The target was an Lrp/AsnC family transcriptional regulator from the Asgard group.

Target sequence: MVKAYILINVKGGTEYELYEKLMDLPGLIEIALVWGLFDLILQVEADNSKALNKLVTEKIRKFQNISNTITMFIQETGE

Starting antibody Fv, with its heavy chain (HC) and light chain (LC) each numbered sequentially: VH: QVQLVQSGAEVKKPGSSVKVSCKASGGTFENVLIHWVRQAPGQGLEWIGRINPEYDVINYNQKFKGRATITADKSTSTAYMELSSLRSEDTAVYYCARLDLPDGSSKTYWGQGTLVTVSS VL: QIQLTQSPSSLSASVGDRVTITCSASSSIRALYWYQQKPGKAPKAWIYYNTRLQSGVPSRFSGSGSGTDYTLTISSLQPEDFATYYCQQEYNRIYTFGGGTKVEIK

The two are predicted to dock like this:
């Protein structure tokens, strides 16, 4: 199992629409609307890094109102 | 354009079950949530539950948990809501609805409603 | 589960009146939606994300509010606006409707 933060920017005013589309995403640990450089932050998990990248590409980036995403893999505690 | 077409009105006896269908025409179940809402005569709207057909994620109003069963068939673009152990207070119009609130151009779609009458 | 309390439950008004309907949530919510329903018809989406009018909704309608307190306002009531209005919200994948506000002809 690997975990990552996914930082997402959307076209203006569409962050709530994306929130609704992502709330049922498999492997989602947490989703939050945020202020600053990004509009949404997700924490997700997957079996391995290949599966996590596939999740981002196929289940997140498919939405047309997304302008940018960044994947930040989480290092495990005590590692 | 997408339309939601529901099954016809039903008259049921107390203790029985009803299964209402909701077929999407002119569209798909991709990236949508299907909601079930009922309205008793002269009363307000009451949310029963919803399904995300893409991930098969289902949530129920606690009031109906154990009696309501919501399913969807992506191959036929049809959602179903089954309510068991019917009582007279379950007499209502049952609606299915897509509550897609996307990118500013979307429309919410409600089915025409299905009257379910529960009488002794 | 978050409760939505609409006020008033009904009101009588004349064409041209300014009408304000309130919806109060039992705790802070992200967004509020409004639906219009006429007798014998399915509800129609009216306002989404607090303030945004659905396509085809006249500009005399407006939504406002944040946190727990929200309003729907009709600046000058028209004959076609006599209906029941419902607020709705989602929290943690659970959806709730307010009890409705019936706007009737005086």
């Amino acid at each position: 199992m690997v975990k990552a933060y996914i930082l997402i920017n959307v076209k203006g005013g569409t962050e709530y629409e994306l929130y609704e589309k992502l709330m049922d995403l498999p492997g989602l640990i947490e989703i939050a609307l945020v202020w600053g450089l990004f509009d949404l932050i997700l924490q997700v998990e997957a079996d391995n890094s290949k599966a996590l990248n596939k999740l981002v590409t196929e289940k997140i980036r498919k939405f047309q109102n997304i302008s940018n995403t960044i994947t930040m893999f989480i290092q495990e505690t005590g590692e | 354009q997408v339309q939601l077409v529901q099954s016809g009105a039903e008259v049921k006896k107390p203790g029985s079950s009803v299964k209402v269908s909701c077929k999407a025409s002119g569209g798909t179940f991709e990236n949508v949530l299907i909601h079930w809402v009922r309205q008793a005569p002269g009363q307000g709207l009451e949310w029963i539950g919803r399904i995300n057909p893409e991930y098969d994620v289902i949530n129920y109003n606690q009031k109906f948990k154990g009696r309501a069963t919501i399913t969807a068939d992506k191959s036929t673009s049809t959602a179903y809501m089954e309510l068991s152990s019917l009582r007279s207070e379950d007499t209502a119009v049952y609606y299915c609805a897509r509550l897609d609130l996307p990118d500013g151009s979307s429309k919410t779609y409600w089915g025409q409603g299905t009257l379910v009458t529960v009488s002794s | 589960q978050i409760q939505l309390t609409q006020s008033p439950s009904s009101l009588s008004a004349s064409v041209g009146d300014r009408v304000t309907i309130t919806c109060s949530a039992s705790s802070s919510i992200r967004a509020l939606y409004w639906y219009q329903q006429k007798p014998g018809k399915a509800p129609k989406a009216w306002i989404y994300y607090n303030t945004r009018l659905q396509s085809g909704v006249p500009s005399r309608f407006s939504g406002s509010g944040s946190g727990t307190d929200y309003t729907l306002t009709i600046s000058s009531l028209q004959p076609e606006d006599f209906a029941t209005y419902y607020c709705q919200q989602e929290y943690n994948r659970i959806y709730t409707f307010g009890g409705g506000t019936k706007v009737e002809i005086k």

All structures and binding outcomes described here were predicted by computation, and none came from an experiment.

## Mutant 1: HC R50N

The starting design served as the first template, meaning the best design so far, on which each mutant was built and against which it was judged. HC R50N, in CDR-H2, greatly reduced predicted binding. HC Arg50 had formed a salt bridge with target Asp24, whereas the mutant could not be placed reliably on the target. Asparagine is neutral and much shorter, so it probably could not reach the carboxylate.

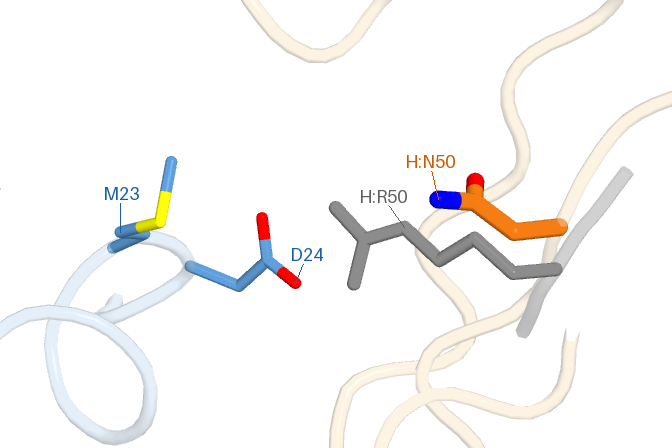
HC R50N beside target Met23 and Asp24, with the old side chain gray, the new one orange and target residues blue, as in all the close-ups. Each close-up shows one of several predicted models, with close polar atoms joined by dashes; only those that persist from model to model count as bonds in the text.

## Mutant 2: HC N52H and Y55Q

Together, the CDR-H2 edits HC N52H and Y55Q were predicted to diminish binding. In the template, HC Asn52 hydrogen-bonded to and lay against target Asp24, while HC Tyr55 covered target Asp24, Leu25 and Pro26. No dependable binding mode emerged for the mutant. Either a disturbed hydrogen bond or the loss of the tyrosine ring could have been responsible.

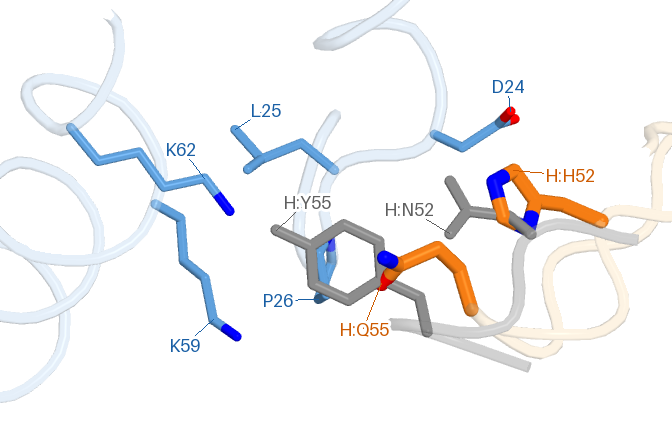
HC N52H and Y55Q near target Asp24, Leu25, Pro26, Lys59 and Lys62.

## Mutant 3: LC Y49F

Predicted binding was essentially unchanged by LC Y49F in CDR-L2. Phenylalanine rested against target Tyr16 just as tyrosine had, suggesting that the ring mattered more than its hydroxyl in this template. An edit that merely matched the template was not kept.

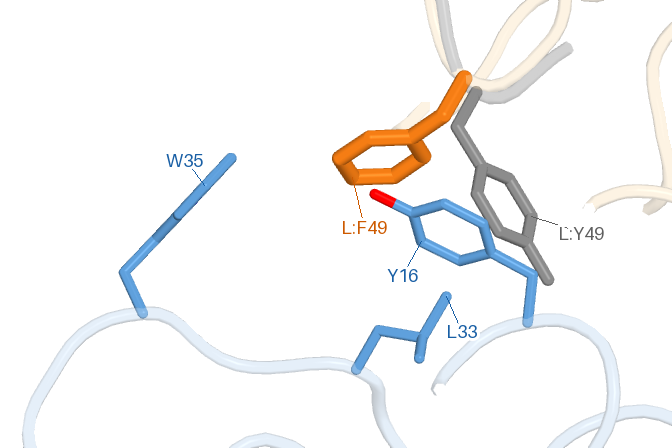
LC Y49F with target Tyr16, Leu33 and Trp35, the old binder superimposed on the new pose.

## Mutant 4: HC V57W

HC V57W, in CDR-H2, was predicted to diminish binding sharply. The small valine had sat against target Asp24, and with tryptophan there the complex became uncertain. A large, rigid indole may have crowded the space where HC Arg50 and Asn52 also met that aspartate.

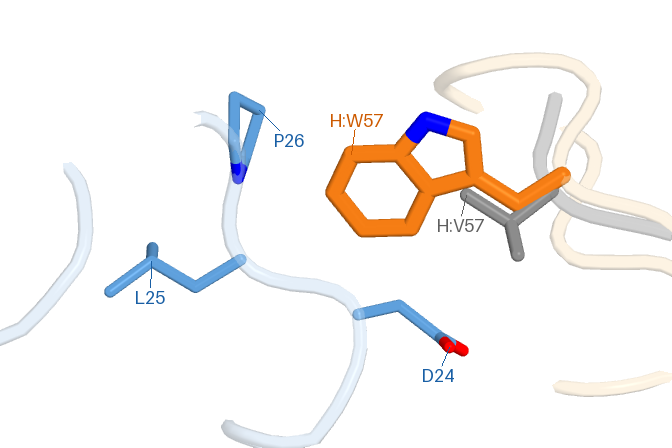
HC V57W laid onto the template's pose, beside target Asp24, Leu25 and Pro26.

## Mutant 5: LC Y95W

With LC Y95W in CDR-L3, predicted binding stayed about the same. The tyrosine had only grazed target Met23, and the tryptophan made no lasting contact. The extra bulk apparently neither reached the target nor obstructed it.

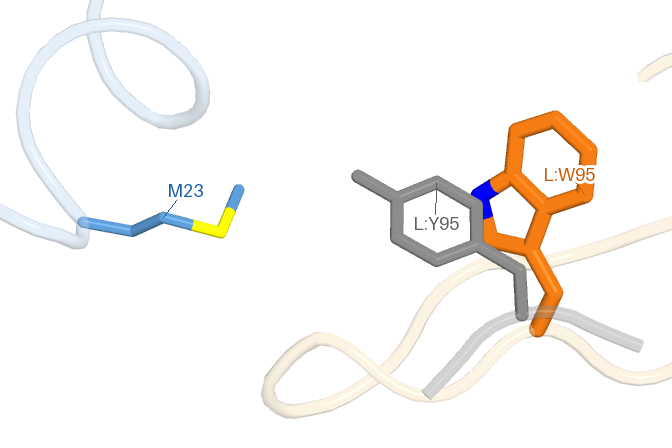
LC Y95W and target Met23.

## Mutant 6: HC K107G and LC R30V

Combining HC K107G in CDR-H3 with LC R30V in CDR-L1 made no real difference to predicted binding. HC position 107 had no stable contact with the target before or after. LC Arg30 had leaned on target Tyr19, whereas the valine met target Leu33, so one packing contact may simply have replaced another.

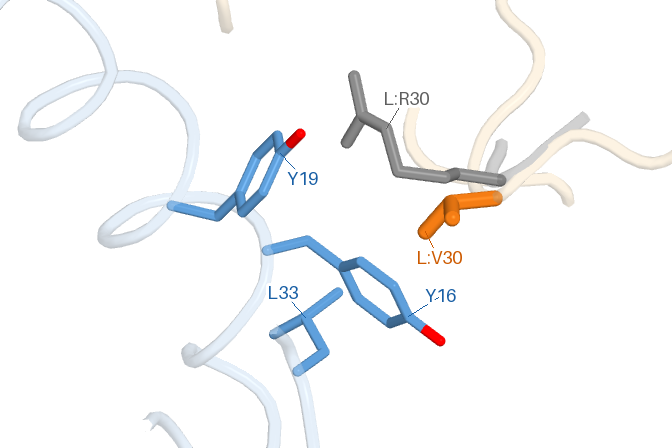
LC R30V among target Tyr16, Tyr19 and Leu33.

## Mutant 7: HC V57K and LC Y49H

HC V57K and LC Y49H together left predicted binding unchanged. The lysine kept valine's contact with target Asp24, the histidine kept a ring against target Tyr16, and HC Asp100 newly touched target Glu20. Unlike tryptophan, lysine is slender and flexible, which may explain why it was accommodated at HC position 57. It formed no salt bridge with the aspartate, despite their opposite charges.

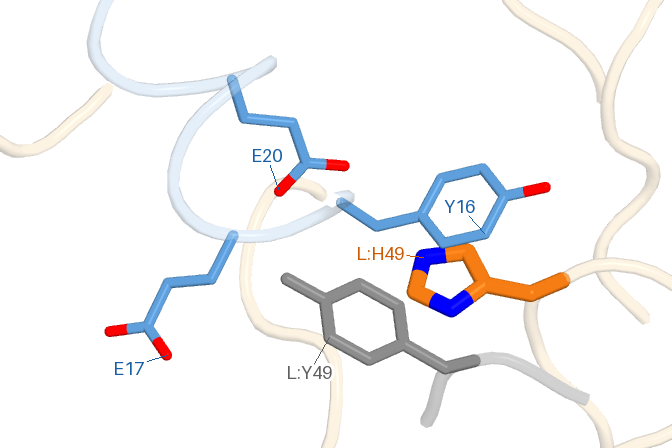
LC Y49H with target Tyr16, Glu17 and Glu20.

## Mutant 8: HC N52L

Predicted binding was strongly reduced by HC N52L. Asparagine had hydrogen-bonded to target Asp24, and the leucine mutant gave no trustworthy model of the complex. Leucine is close to asparagine in size but has no side-chain donor, so it probably left the carboxylate facing a nonpolar surface. This single edit showed that HC position 52 mattered in its own right, which mutant 2 could not establish.

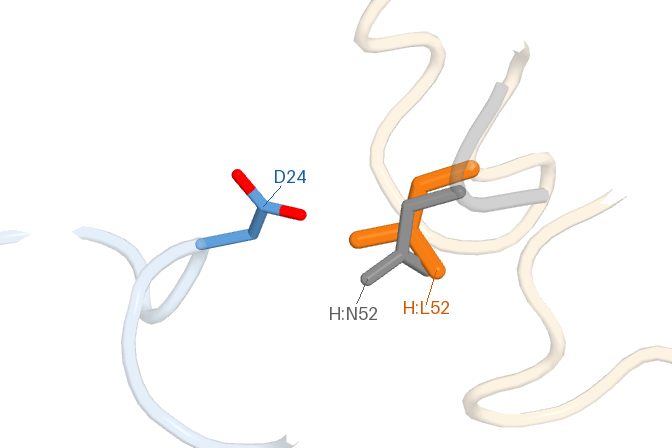
HC N52L next to target Asp24.

## Mutant 9: HC D103S and LC R52L

The pairing of HC D103S in CDR-H3 and LC R52L in CDR-L2 was neutral for predicted binding. HC Asp103 had made a backbone hydrogen bond to target Glu17, while the serine held no steady contact. LC Arg52 had hydrogen-bonded to the backbone of target Gly13, and the leucine instead lay against target Tyr16. The binder also shifted, bringing HC Asn31 against target Lys21. The new packing may have offset the lost hydrogen bonds.

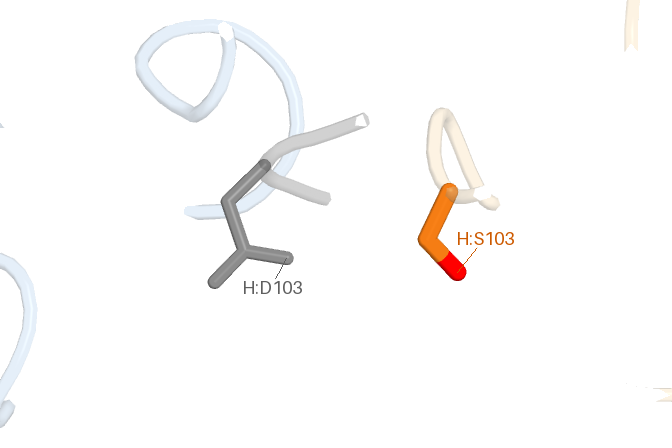
HC D103S, with the old binder superimposed on the new pose and no target residue near enough to draw.

## Mutant 10: HC R50Y

HC R50Y left predicted binding about where it was. In place of arginine's salt bridge, tyrosine hydrogen-bonded to target Asp24 and packed against both it and Met23. LC Tyr95 also settled onto that methionine. Read alongside mutant 1, this suggested that a positive charge was optional here, provided the side chain was long enough to engage the aspartate.

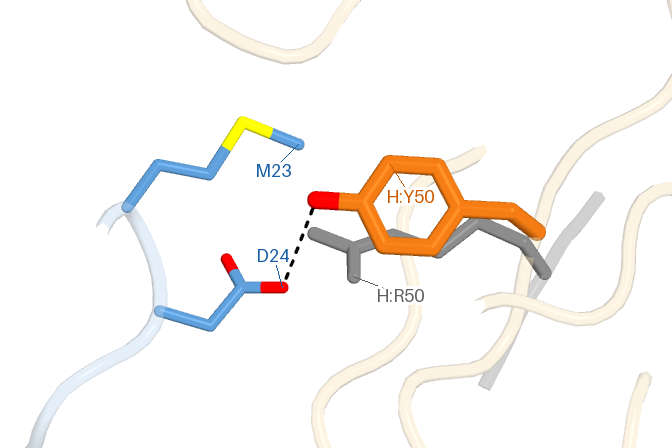
HC R50Y with target Met23 and Asp24.

## Mutant 11: LC A31D

LC A31D, in CDR-L1, reduced predicted binding. Alanine's methyl group had touched target Tyr16, but the mutant's placement was too uncertain to assign contacts. With target Tyr19 and Leu33 also nearby, the likely problem was the cost of stripping water from a carboxylate in largely hydrophobic surroundings.

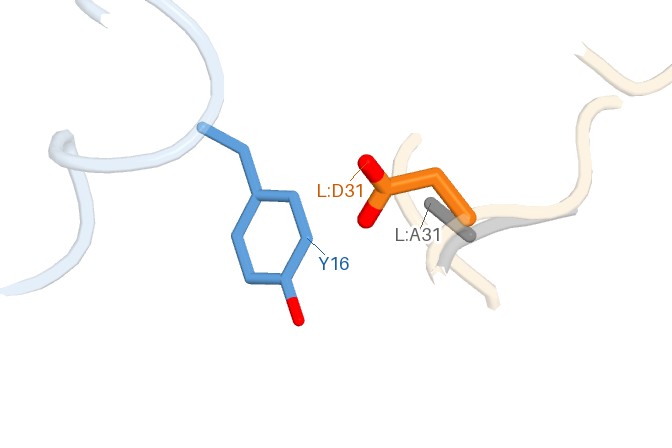
LC A31D laid onto the template's pose, next to target Tyr16.

## Mutant 12: HC N31W and LC R30F

Binding was predicted to diminish when HC N31W in CDR-H1 was combined with LC R30F. HC Asn31 had hydrogen-bonded to target Lys62, and LC Arg30 had lain against target Tyr19. The mutant had no well-defined position on the target. Either new aromatic side chain might have fitted poorly, and their effects could not be separated.

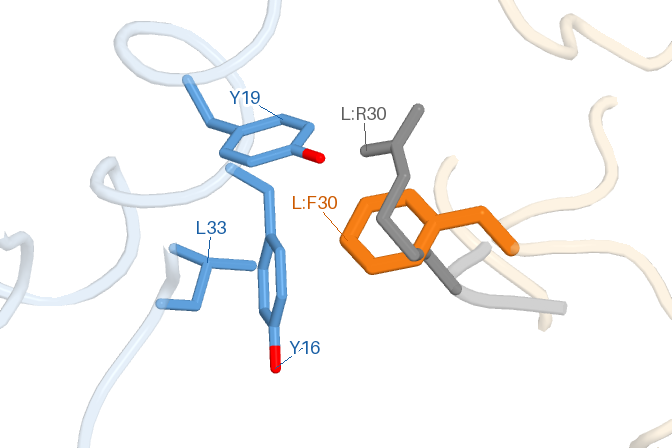
LC R30F near target Tyr16, Tyr19 and Leu33.

## Mutant 13: HC N31D

HC N31D had little effect on predicted binding. The hydrogen bond to target Lys62 disappeared, and the aspartate found no lasting partner, although its charge might have seemed suited to that lysine. Elsewhere, HC Asp100 met target Glu20 and LC Arg52 formed a salt bridge with target Glu15. The lost bond was presumably either minor or compensated. The starting design remained the template.

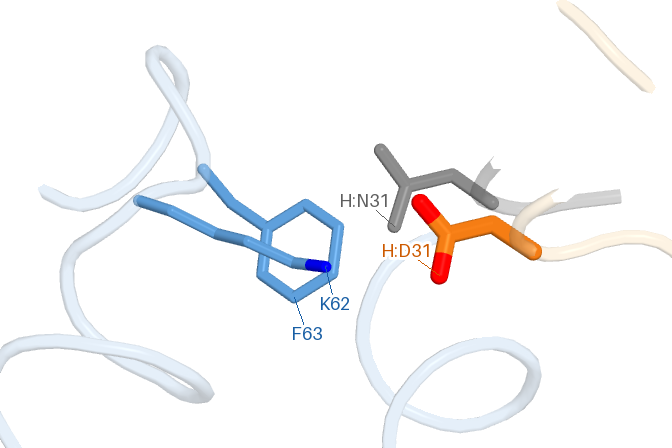
HC N31D with target Lys62 and Phe63.

## Mutant 14: LC A31I

LC A31I was predicted to boost binding greatly. Where alanine had reached only target Tyr16, isoleucine spanned Tyr16, Tyr19 and Leu33. The pose shifted as well: LC Tyr49 gained packing and a hydrogen bond with target Glu20, and LC Asn50 hydrogen-bonded to target Tyr16.

The branched hydrocarbon probably filled a hydrophobic patch that alanine had left partly open, an interpretation consistent with the poor showing of aspartate. This mutant became the template.

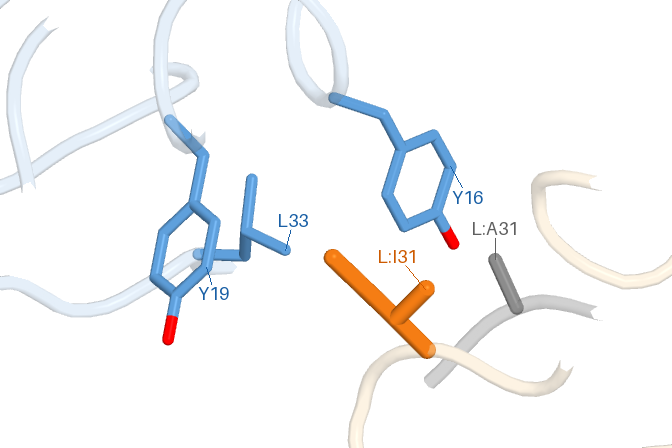
LC A31I among target Tyr16, Tyr19 and Leu33.

## Mutant 15: LC I31V

On the new template, LC I31V reduced predicted binding. Valine retained the contact with target Tyr16 but no longer reached Tyr19 or Leu33. The hydrogen bond from LC Asn50 to target Tyr16 was also lost, as was the packing of LC Glu90 against target Tyr19. Valine is just one carbon smaller, so the patch appeared to require reach as well as hydrophobicity. Isoleucine stayed.

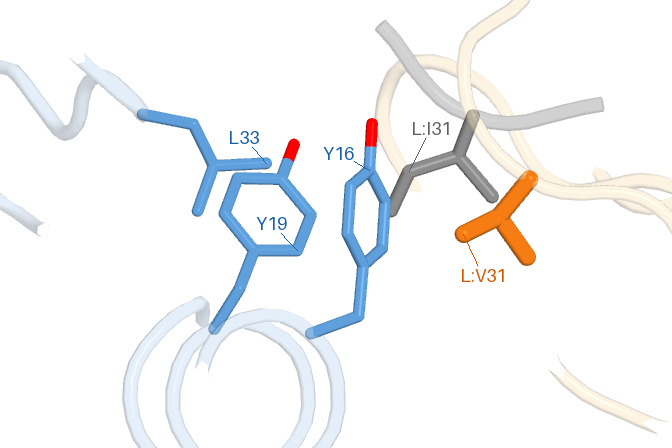
LC I31V with target Tyr16, Tyr19 and Leu33.

## Mutant 16: LC R93A

Predicted binding was severely reduced by LC R93A in CDR-L3. Arginine had packed against target Met23, hydrogen-bonded to its backbone and formed a salt bridge with target Asp24. Alanine maintained none of these, and the bond between LC Asn50 and target Tyr16 vanished too. Arginine offers a long aliphatic stem and a charged, hydrogen-donating tip, and both probably suited this spot, where a methionine adjoined an aspartate. The edit was discarded.

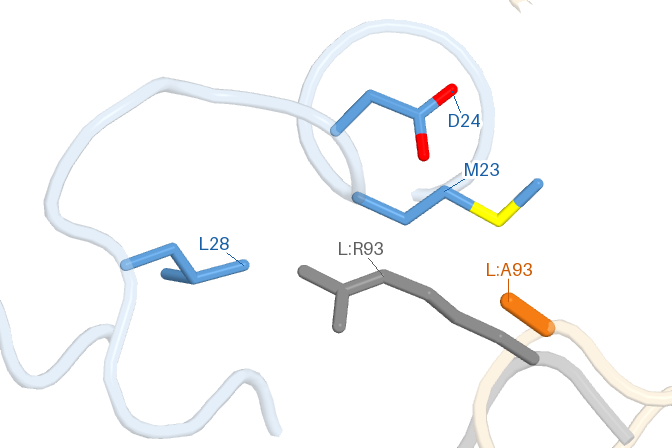
LC R93A near target Met23, Asp24 and Leu28.

## Mutant 17: HC L99Q and LC I29V

HC L99Q in CDR-H3, together with LC I29V in CDR-L1, improved predicted binding. HC Leu99 had only brushed target Glu20, whereas glutamine hydrogen-bonded to it. LC Ile29 had made no steady contact, and valine lightly touched target Trp35.

The binder again moved on the target. HC Leu33 came against target Met23, HC Ser106 hydrogen-bonded to target Tyr16, and LC Arg30 hydrogen-bonded to the backbone of target Val34. In exchange, HC Tyr55 left target Asp24, LC Tyr33 lost its hydrogen bond to target Glu20, and LC Tyr49 left target Glu17.

Giving a carboxylate an amide partner was a plausible source of the gain, but neither edit was tried alone, so the credit belonged to the pair. Both were kept.

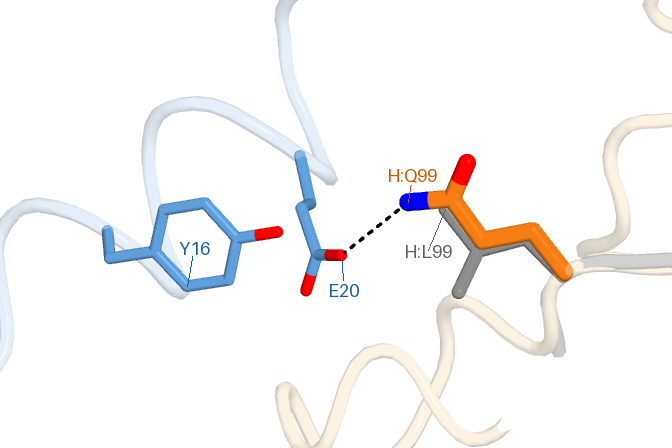
HC L99Q with target Tyr16 and Glu20, the old binder superimposed on the new pose.

## The resulting design

The best design overall carried HC L99Q, LC I29V and LC A31I. Its predicted binding was greatly improved over the start, and its interface was modelled with confidence.

Final sequence: VH: QVQLVQSGAEVKKPGSSVKVSCKASGGTFENVLIHWVRQAPGQGLEWIGRINPEYDVINYNQKFKGRATITADKSTSTAYMELSSLRSEDTAVYYCARQDLPDGSSKTYWGQGTLVTVSS VL: QIQLTQSPSSLSASVGDRVTITCSASSSVRILYWYQQKPGKAPKAWIYYNTRLQSGVPSRFSGSGSGTDYTLTISSLQPEDFATYYCQQEYNRIYTFGGGTKVEIK

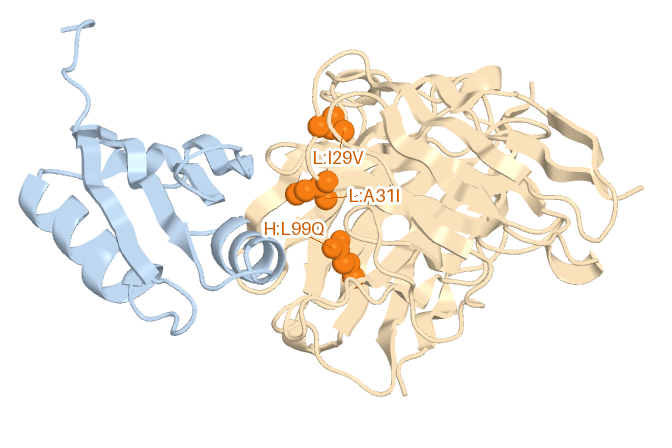
The whole final complex, with the target pale blue, the binder pale orange and the side chains that differ from the start as orange spheres.

## What the target wanted from a binder

At the patch formed by target Tyr16, Tyr19 and Leu33, the predictions favored a hydrophobic side chain able to span it. Isoleucine at LC position 31 did better than valine or alanine. Around it in the final model, LC Tyr33, Tyr48 and Tyr49 and HC Ser106 gathered on target Tyr16, while LC Glu90 and Asn92 hydrogen-bonded to target Tyr19.

At target Met23 and Asp24, the predictions favored hydrogen-bond donors of suitable length: arginine or tyrosine at HC position 50, asparagine at HC position 52 and arginine at LC position 93. In the final pose, HC Arg50 supplied the salt bridge to target Asp24, while LC Arg93 lay against target Met23 and bonded to the backbones of that residue and target Ile29. Glutamine at HC position 99, facing target Glu20, was favored in combination with LC Val29.

The predictions argued against a negative charge at LC position 31, short side chains at HC position 50 or LC position 93, a nonpolar residue at HC position 52 and a bulky ring at HC position 57. They also disfavored HC N52H with Y55Q, and HC N31W with LC R30F. LC positions 49 and 95 accepted other aromatic rings in the starting design, but with no predicted gain.